Substitutions in a minibinder against an SbtR-like transcriptional regulator

The starting design is an 81-residue, three-helix minibinder set against an SbtR-like C-terminal domain-containing transcriptional regulator from Actinomycetes. Every structure and every effect on binding described here is computed, and none has been measured.

Target sequence: MVRPVAGWVRRPISPPGHTGRWAESARRTAIDAEDPWAALTDFYQQALTGYARHRAMMENFALTWSVPDLDGIRQLRLVIEELCARAGAAGLLRPGVTTDDLLLLLLSLGHAVQITDECGPQMWNRLLRISLDGLRADHREPLPTDAAPDNVSRSLHK

Starting design: SSSSEGKSAAVLLLIEMYEKSVHAVLEKKARELKAAGASEEEIEEALEELVEEFREFFRKEGMEEVEDSLDEIMEEVLAEL

In silico complex, binder last:
């Protein structure tokens, strides 16, 4: 649906959900500029470092304007999905690792940042390195296959 | 971060997340006022007040990219009503 403002219709450099388009494009470019493994590991490092540095600001924003974290998690999942696909396609990611595994790992490491807040970054950085090493493709034991995949036909019945 | 090409993917994602959250807050406010019978002018003025609160917050916290996007976000919300 298009608003009656003619300039808006004739110059749509920002399709629906317009804000953040330059940032989204720049983010995709930044991801593409690195090899797939470096992009994945740098994202984890940078996201956790940023969380450690800005946690109070993020909490204050959410409380002040009652913003749920759901949009942040959704956007985070989309980025992780792209990083997972790129590393997987390059054969660099341990077989069987999914987007959900990577997202849960990142969120779990965020918790480690939180509980080591007064210890400095060295403790969660060590856990990060251990975790990322476990994601490498180099001949690890197969992951359990009992995870329930998202069933598209079940989703369509809702 | 003040790197040569600007920002990492993680920082850019944070900017996106804030911009989308601002949009959601403004949209919710506008829809509540519209449902309560506020005029377009009253809605615009209320959103301008909220945008100034966001501007102060992001300026104080050094999130210049989000601060610079606030007026555009407000115009998008108003256009979608």
């Amino acid at each position: 649906m298009v608003r009656p403002v003619a300039g808006w219709v004739r110059r749509p450099i920002s399709p629906p959900g317009h804000t953040g388009r330059w940032a989204e494009s720049a983010r995709r470019t930044a991801i593409d500029a690195e090899d797939p493994w470096a992009a994945l590991t740098d994202f984890y490092q940078q996201a956790l470092t940023g969380y450690a540095r800005h946690r109070a600001m993020m909490e204050n924003f959410a409380l002040t304007w009652s913003v749920p974290d759901l949009d942040g998690i959704r956007q985070l999942r989309l980025v992780i999905e792209e990083l997972c696909a790129r590393a997987g396609a390059a054969g660099l990611l341990r077989p069987g690792v999914t987007t959900d595994d990577l997202l849960l790992l990142l969120l779990s490491l965020g918790h480690a940042v939180q509980i080591t807040d007064e210890c400095g970054p060295q403790m969660w950085n060590r856990l990060l390195r251990i975790s990322l090493d476990g994601l490498r493709a180099d001949h690890r034991e197969p992951l359990p296959t009992d995870a329930a995949p998202d069933n598209v036909s079940r989703s369509l019945h809702k | 971060s003040s790197s040569s090409e600007g920002k990492s993917a993680a920082v850019l994602l944070l900017i996106e997340m804030y911009e989308k959250s601002v949009h959601a807050v403004l949209e919710k406010k506008a829809r509540e006022l519209k449902a309560a019978g506020a005029s377009e002018e009253e809605i615009e003025e209320a959103l301008e007040e909220l945008v100034e609160e966001f501007r102060e917050f992001f300026r104080k916290e050094g999130m210049e990219e989000v601060e610079d996007s606030l007026d555009e976000i407000m115009e998008e919300v108003l256009a979608e009503l």

Binder helix 1 runs along the target, with Ala10 against target Phe43, Gln46 and Ala47, and Leu13 against target Phe43, Leu76 and Val79. Binder Tyr18 and the phenylalanines of helix 2 cover a hydrophobic patch formed by target Met57, Phe61 and Trp65. Helix 3 reaches target His18 and Trp22. Each trial modifies the current lead, initially this design, and is compared with it.

Trial 1. L50K replaces a helix 2 leucine that only grazes target Trp65. The variant is predicted to be a much weaker binder than the current lead and is dropped. No reliable pose emerges. So little target contact explains little, but the leucine may support the binder's own core, where a charge would be costly.

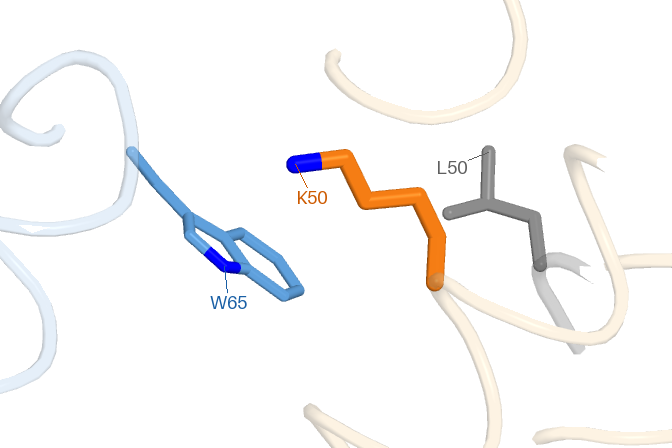
L50K near target Trp65, with the old side chain in gray, the new one in orange and target residues in blue. Here and below, any dashes link polar atoms that lie close in one sampled model; a bond that most other predictions lack is treated as absent in the text.

Trial 2. F58L shrinks a binder side chain that rests on target Met57 and Phe61. Given F58L, the model expects essentially unaltered binding, and the lead stands. Leu58 has no persistent target contact, and the pose shifts. Binder Tyr18 and Ser21 leave target Phe61, while binder Lys20 forms a salt bridge with target Asp71. Gains and losses may roughly cancel.

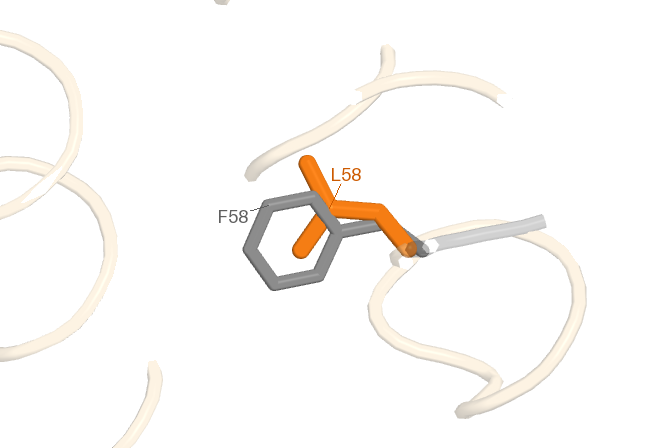
F58L, with the old binder laid onto the new pose and no target residue close enough to draw.

Trial 3. A10G+I15V trims binder Ala10, which sits against target Phe43, Gln46 and Ala47, and binder Ile15, which brushes target Ala23. With both substitutions, the complex is predicted to be less stable, and neither is kept. The variant cannot be placed with confidence. Glycine removes a packing methyl group, and both new residues are poorer helix formers, so either could be responsible.

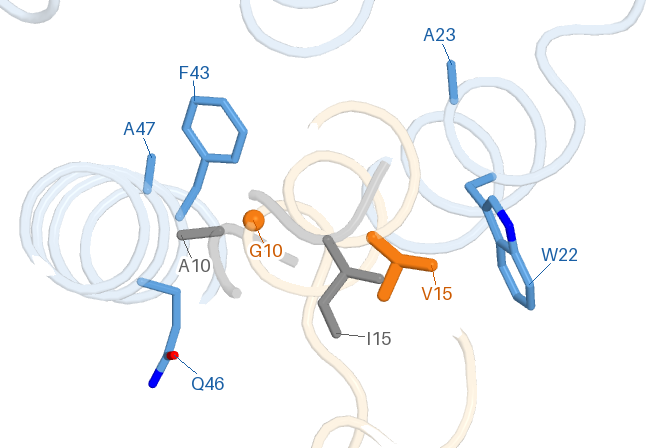
A10G+I15V with target Trp22, Ala23, Phe43, Gln46 and Ala47.

Trial 4. Y18M replaces the helix 1 tyrosine lying on target Met57 and Phe61. Relative to the current lead, Y18M is predicted to favor complex formation strongly, and the variant becomes the lead. Met18 keeps both partners. Binder Leu14 gains target Met58 and binder Ser21 gains target Val67, although binder Phe58 loses target Met57. A flexible, nonpolar chain probably fits this patch better than a rigid ring with a hydroxyl, letting the neighboring helix turns settle against the target.

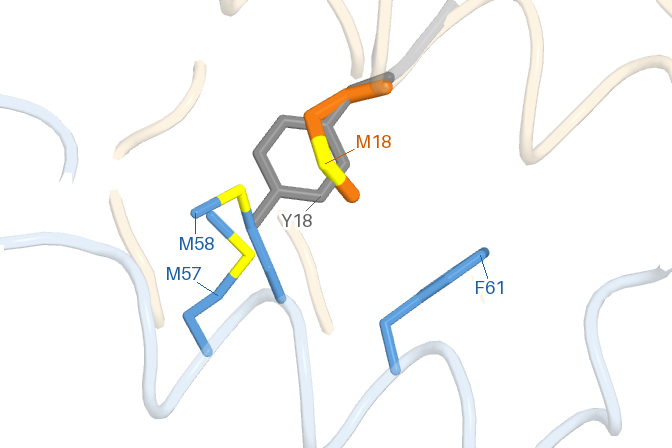
Y18M with target Met57, Met58 and Phe61.

Trial 5. V11E puts a charge at a helix 1 position with no lasting target contact. The variant is computed to bind about as strongly as the current lead and is not carried forward. Glu11 also stays clear of the target, which likely explains the tolerance. Elsewhere, binder Ser8 loses a hydrogen bond to target Gln46, and binder Ser69 gains one to target His18.

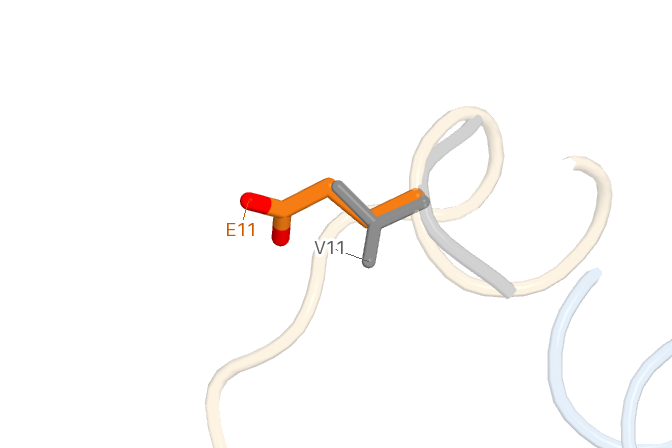
V11E, with no target residue close enough to draw.

Trial 6. E16F+F58V alters binder Glu16, which in the current lead hydrogen-bonds to the backbone of target Gly20, Trp22 and Ala23, and binder Phe58, which rests on target Phe61. Against the target, the variant is predicted to perform far worse, and it is discarded. The pose moves, with Phe16 lying against target Thr19, Ala23, Asp71, Gly72 and Gln75, and Val58 just reaching target Met57. A carboxylate suits the exposed backbone amides at the start of a target helix, and phenylalanine cannot replace that pairing. The loss is a plausible cause, but F58V may contribute.

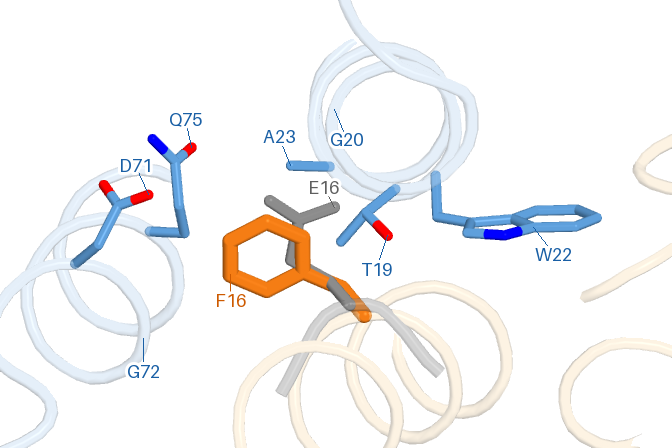
E16F with target Thr19, Gly20, Trp22, Ala23, Asp71, Gly72 and Gln75.

Trial 7. L12M+K28R changes binder Leu12, packed against target Trp22, Ser25 and Ala26, and binder Lys28, in marginal contact with target Ser66 and Pro68. The variant is a stronger predicted binder than the current lead, and both substitutions are carried forward. Met12 keeps the leucine's partners, while Arg28 hydrogen-bonds to the backbone of target Trp65 and Ser66. Binder Lys7 also gains target Trp22, and binder Met17 gains target Leu70, though a few other contacts lapse. Arginine is well suited to backbone carbonyls and methionine adapts readily to a surface, but their contributions cannot be separated.

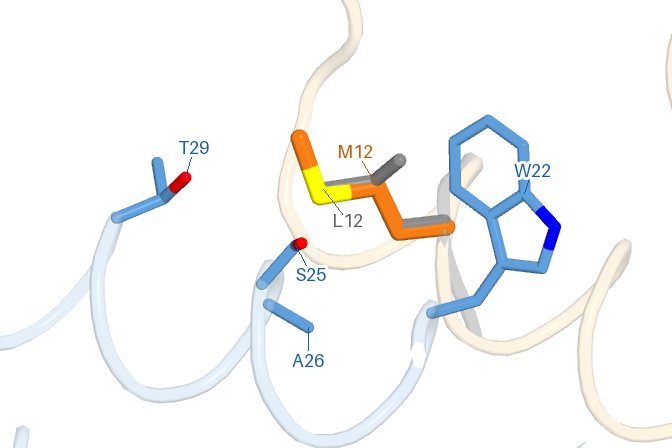
L12M with target Trp22, Ser25, Ala26 and Thr29.

Trial 8. M12H places an imidazole where binder Met12 meets target Trp22, Ser25 and Ala26. Given M12H, the model expects diminished binding, so methionine stays. His12 touches the same residues, but binder Lys7 leaves target Trp22 and binder Met17 leaves target Met58. A rigid, polar ring probably conforms less well to this helix face than an aliphatic chain.

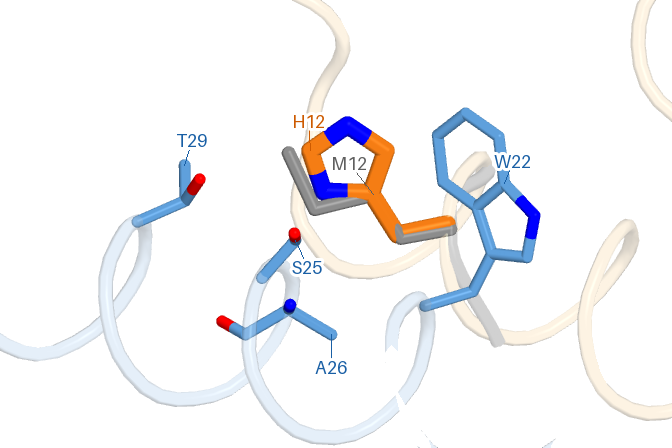
M12H with target Trp22, Ser25, Ala26 and Thr29.

Trial 9. M12Y puts tyrosine at the same binder position, again replacing the methionine on target Trp22, Ser25 and Ala26. If the binder acquires M12Y, the modelled complex is much less stable, and the lead is unchanged. Tyr12 reaches target Trp22, Ala26, Arg27 and Ala30 in a displaced pose, and binder Ala9 loses target Ala26 and Thr29. The larger ring appears to push the start of helix 1 out of its seat.

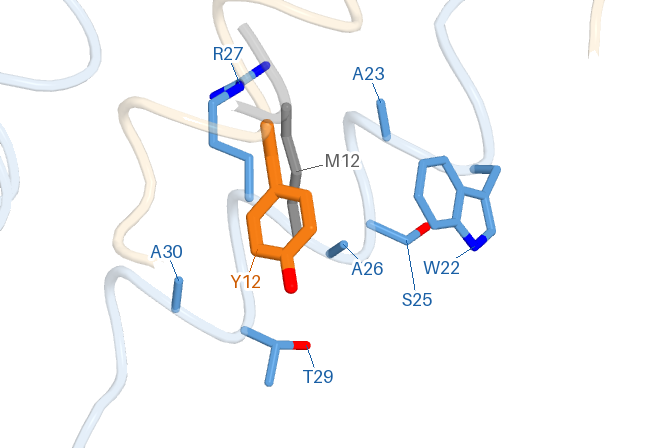
M12Y with target Trp22, Ala23, Ser25, Ala26, Arg27, Thr29 and Ala30.

Trial 10. E53Y replaces the helix 2 glutamate that hydrogen-bonds to target Trp65. Relative to the current lead, E53Y is predicted to disfavor complex formation and is not adopted. Tyr53 packs against the tryptophan, as binder Leu50 now does, while binder Phe57 loses that contact. The added packing seems a poor exchange for a carboxylate that can accept a hydrogen bond from the indole.

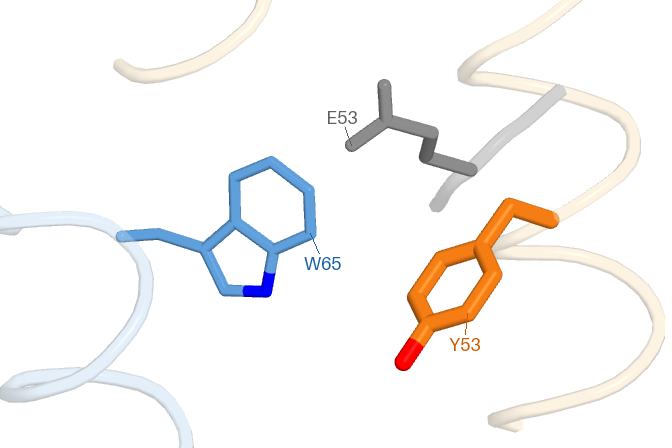
E53Y with target Trp65.

Trial 11. E72L replaces a helix 3 glutamate that lies against target His18 and hydrogen-bonds to it. The variant is predicted to bind about as strongly as the current lead, which is retained. Leu72 gives up the histidine and only skims target Pro15. The bond to this target loop may be too exposed to water to contribute much.

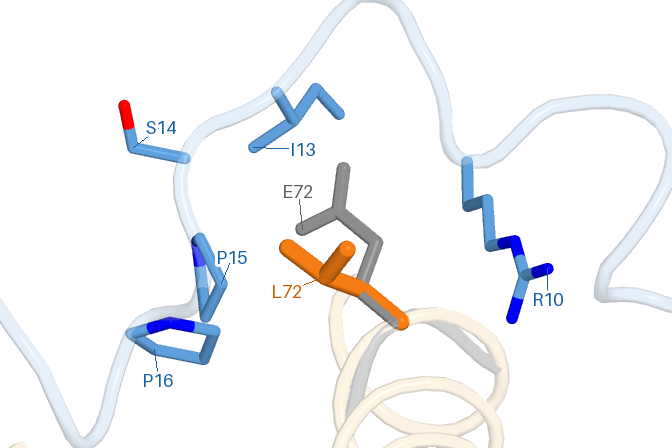
E72L, with the old binder laid onto the new pose, beside target Arg10, Ile13, Ser14, Pro15 and Pro16.

Trial 12. E53K reverses the charge of binder Glu53, the hydrogen-bond partner of target Trp65. In the model, the variant performs far worse than the current lead and is set aside. Lys53 lies against target Phe61 in a shifted pose. Binder Leu14 loses target His54 and Met58, and binder Glu16 loses its backbone bond to target Ala23. Together with E53Y, this suggests that a good hydrogen-bond acceptor at position 53 helps hold the binder in register.

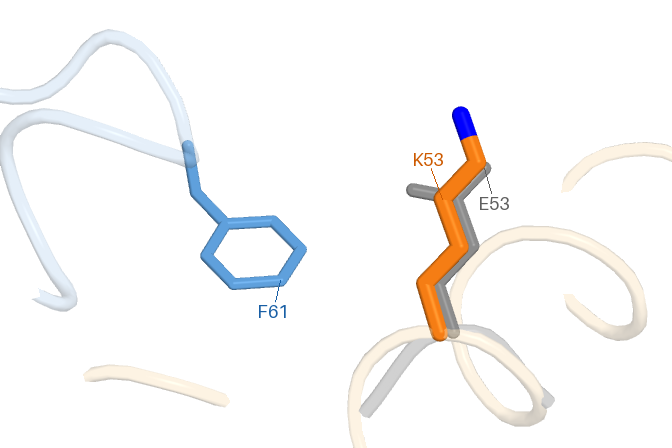
E53K, with the old binder laid onto the new pose, beside target Phe61.

Trial 13. F54Y adds a hydroxyl to the helix 2 ring that contacts target Phe61 and Trp65. The variant is a much weaker predicted binder than the current lead and is rejected. Its placement is uncertain, so no new contacts can be assigned. The hydroxyl may be crowded, or buried without a partner, among the aromatic rings.

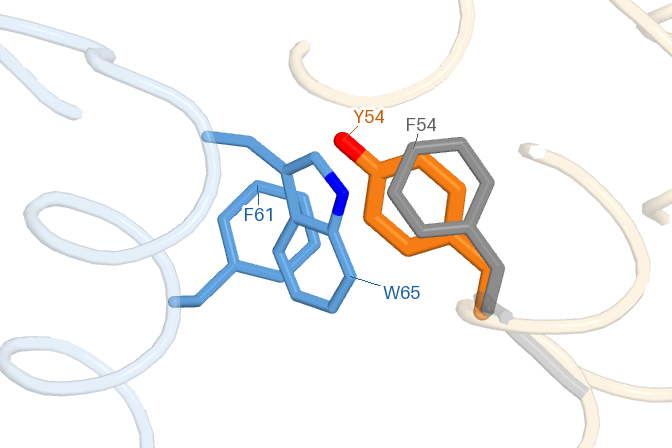
F54Y, with the variant laid onto the earlier design's pose, beside target Phe61 and Trp65.

Trial 14. E19Y+I73V changes binder Glu19, which hydrogen-bonds to target Trp22, and binder Ile73, which lightly touches target His18. Given this pair, the model expects reduced binding, and neither is kept. Tyr19 packs against target His18 and Trp22 without the hydrogen bond, and Val73 has no regular target contact. The exchange resembles E53Y, although poorer packing within the binder from I73V could also account for the result.

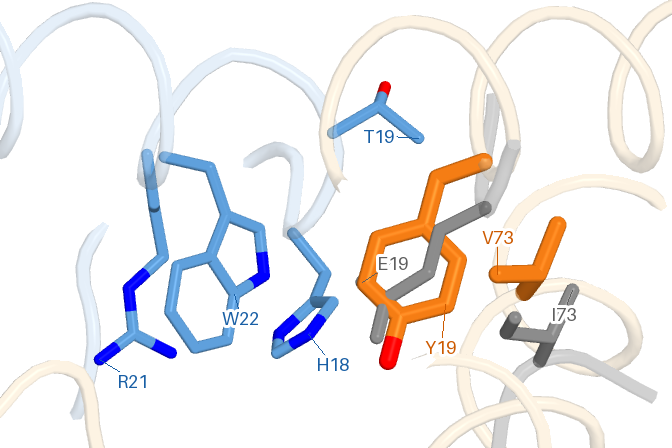
E19Y+I73V with target His18, Thr19, Arg21 and Trp22.

Trial 15. A9G removes the binder methyl group nestled among target Ala26, Thr29 and Phe43. With A9G, the complex is predicted to be far less stable, so alanine stays. Gly9 retains only faint contact with target Ala26 and Phe43, and binder Lys7 leaves target Trp22. Glycine probably both leaves a gap and loosens the first turn of helix 1.

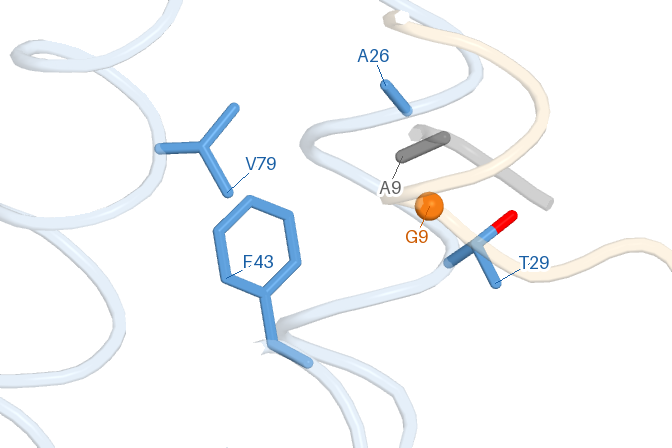
A9G with target Ala26, Thr29, Phe43 and Val79.

Trial 16. M63G+I73Q alters binder Met63, a loop residue resting on target Met57, and binder Ile73, at the fringe of target His18. Relative to the current lead, the pair is predicted to disfavor complex formation and is dropped. Gly63 loses its hold on the target, while Gln73 remains marginal. Binder Met17 also loses target Met58 and Leu70. Uncovering target Met57 is a possible cause, as is weaker packing of helix 3.

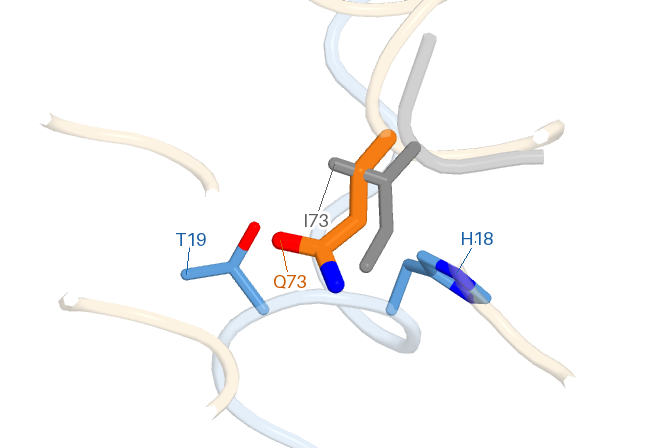
I73Q with target His18 and Thr19.

Trial 17. A9G+L50E changes binder Ala9, set against target Ala26, Thr29 and Phe43, and binder Leu50, which grazes target Trp65. The variant is computed to bind far less strongly than the current lead and is not kept. The pose shifts, and Gly9 makes no sustained target contact. Glu50 hydrogen-bonds to target Trp65, while binder Glu53 loses its own bond there. A9G alone is already very unfavorable, so L50E evidently fails to rescue it, and its separate effect is unknown.

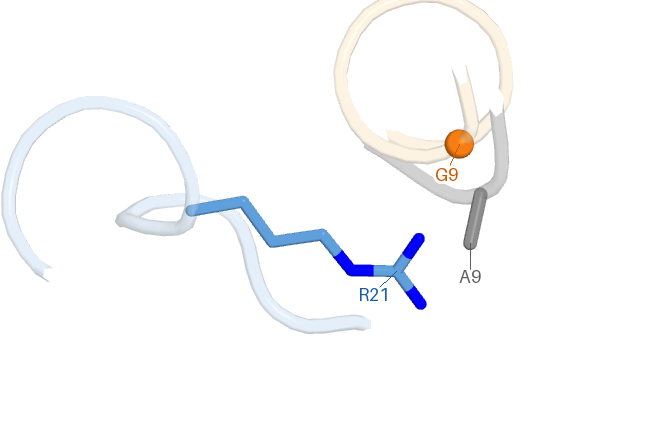
A9G, with the old binder laid onto the new pose, beside target Arg21.

Trial 18. L13S shortens the helix 1 leucine enclosed by target Ala23, Ala26, Phe43, Gln75, Leu76 and Val79. Against the target, the variant is predicted to perform far worse, and leucine is retained. Ser13 scarcely reaches target Val79, the pose changes, and binder Ala9 loses target Ala26 and Thr29. A small polar side chain likely leaves this mostly hydrophobic pocket empty, removing an anchor for the helix.

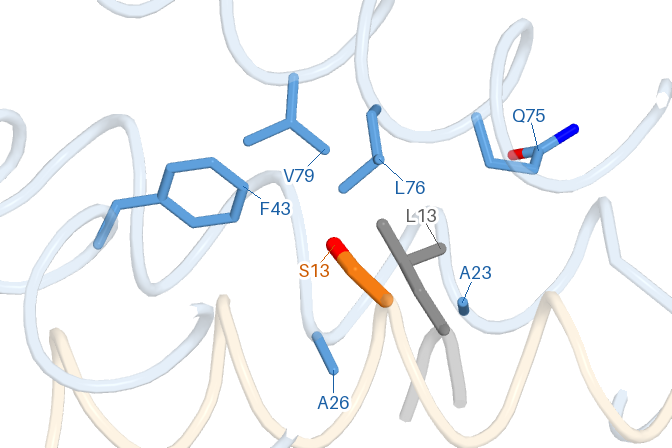
L13S with target Ala23, Ala26, Phe43, Gln75, Leu76 and Val79.

The best design overall is the lead from trial 7, which carries L12M+Y18M+K28R. It is predicted to bind far better than the starting design, and its interface is modelled with confidence.

Final design: SSSSEGKSAAVMLLIEMMEKSVHAVLERKARELKAAGASEEEIEEALEELVEEFREFFRKEGMEEVEDSLDEIMEEVLAEL

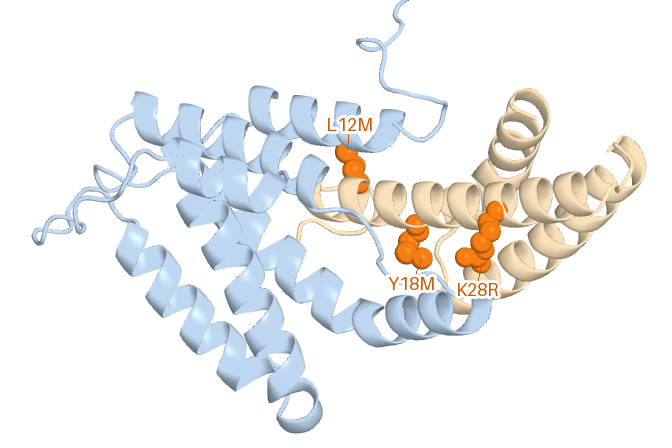
The whole final complex, with the target in pale blue, the binder in pale orange and the side chains that differ from the start as orange spheres.

For this target, the predictions favor a closely seated helix 1. Binder Leu13 fills the pocket around target Phe43, Leu76 and Val79, with alanine beside it at position 9 and, less certainly, at position 10. Position 12 favors an aliphatic chain such as methionine over histidine or tyrosine. On the target's Met57, Phe61 and Trp65 patch, the predictions favor methionine at binder position 18 and phenylalanine at 54, both in preference to tyrosine.

Among polar contacts, the clearest predicted preference is for binder Glu53 against target Trp65. Binder Glu16 and Arg28 on the target backbone, and Glu19 on target Trp22, also appear useful, though each was changed only alongside another residue. Positions 11 and 72 tolerate the substitutions tried, and position 58 accepts leucine with a change of pose. The predictions argue against glycine at the start of helix 1, a small polar residue at 13, lysine at 50 or 53, and aromatic rings in place of the glutamates at 16, 19 and 53.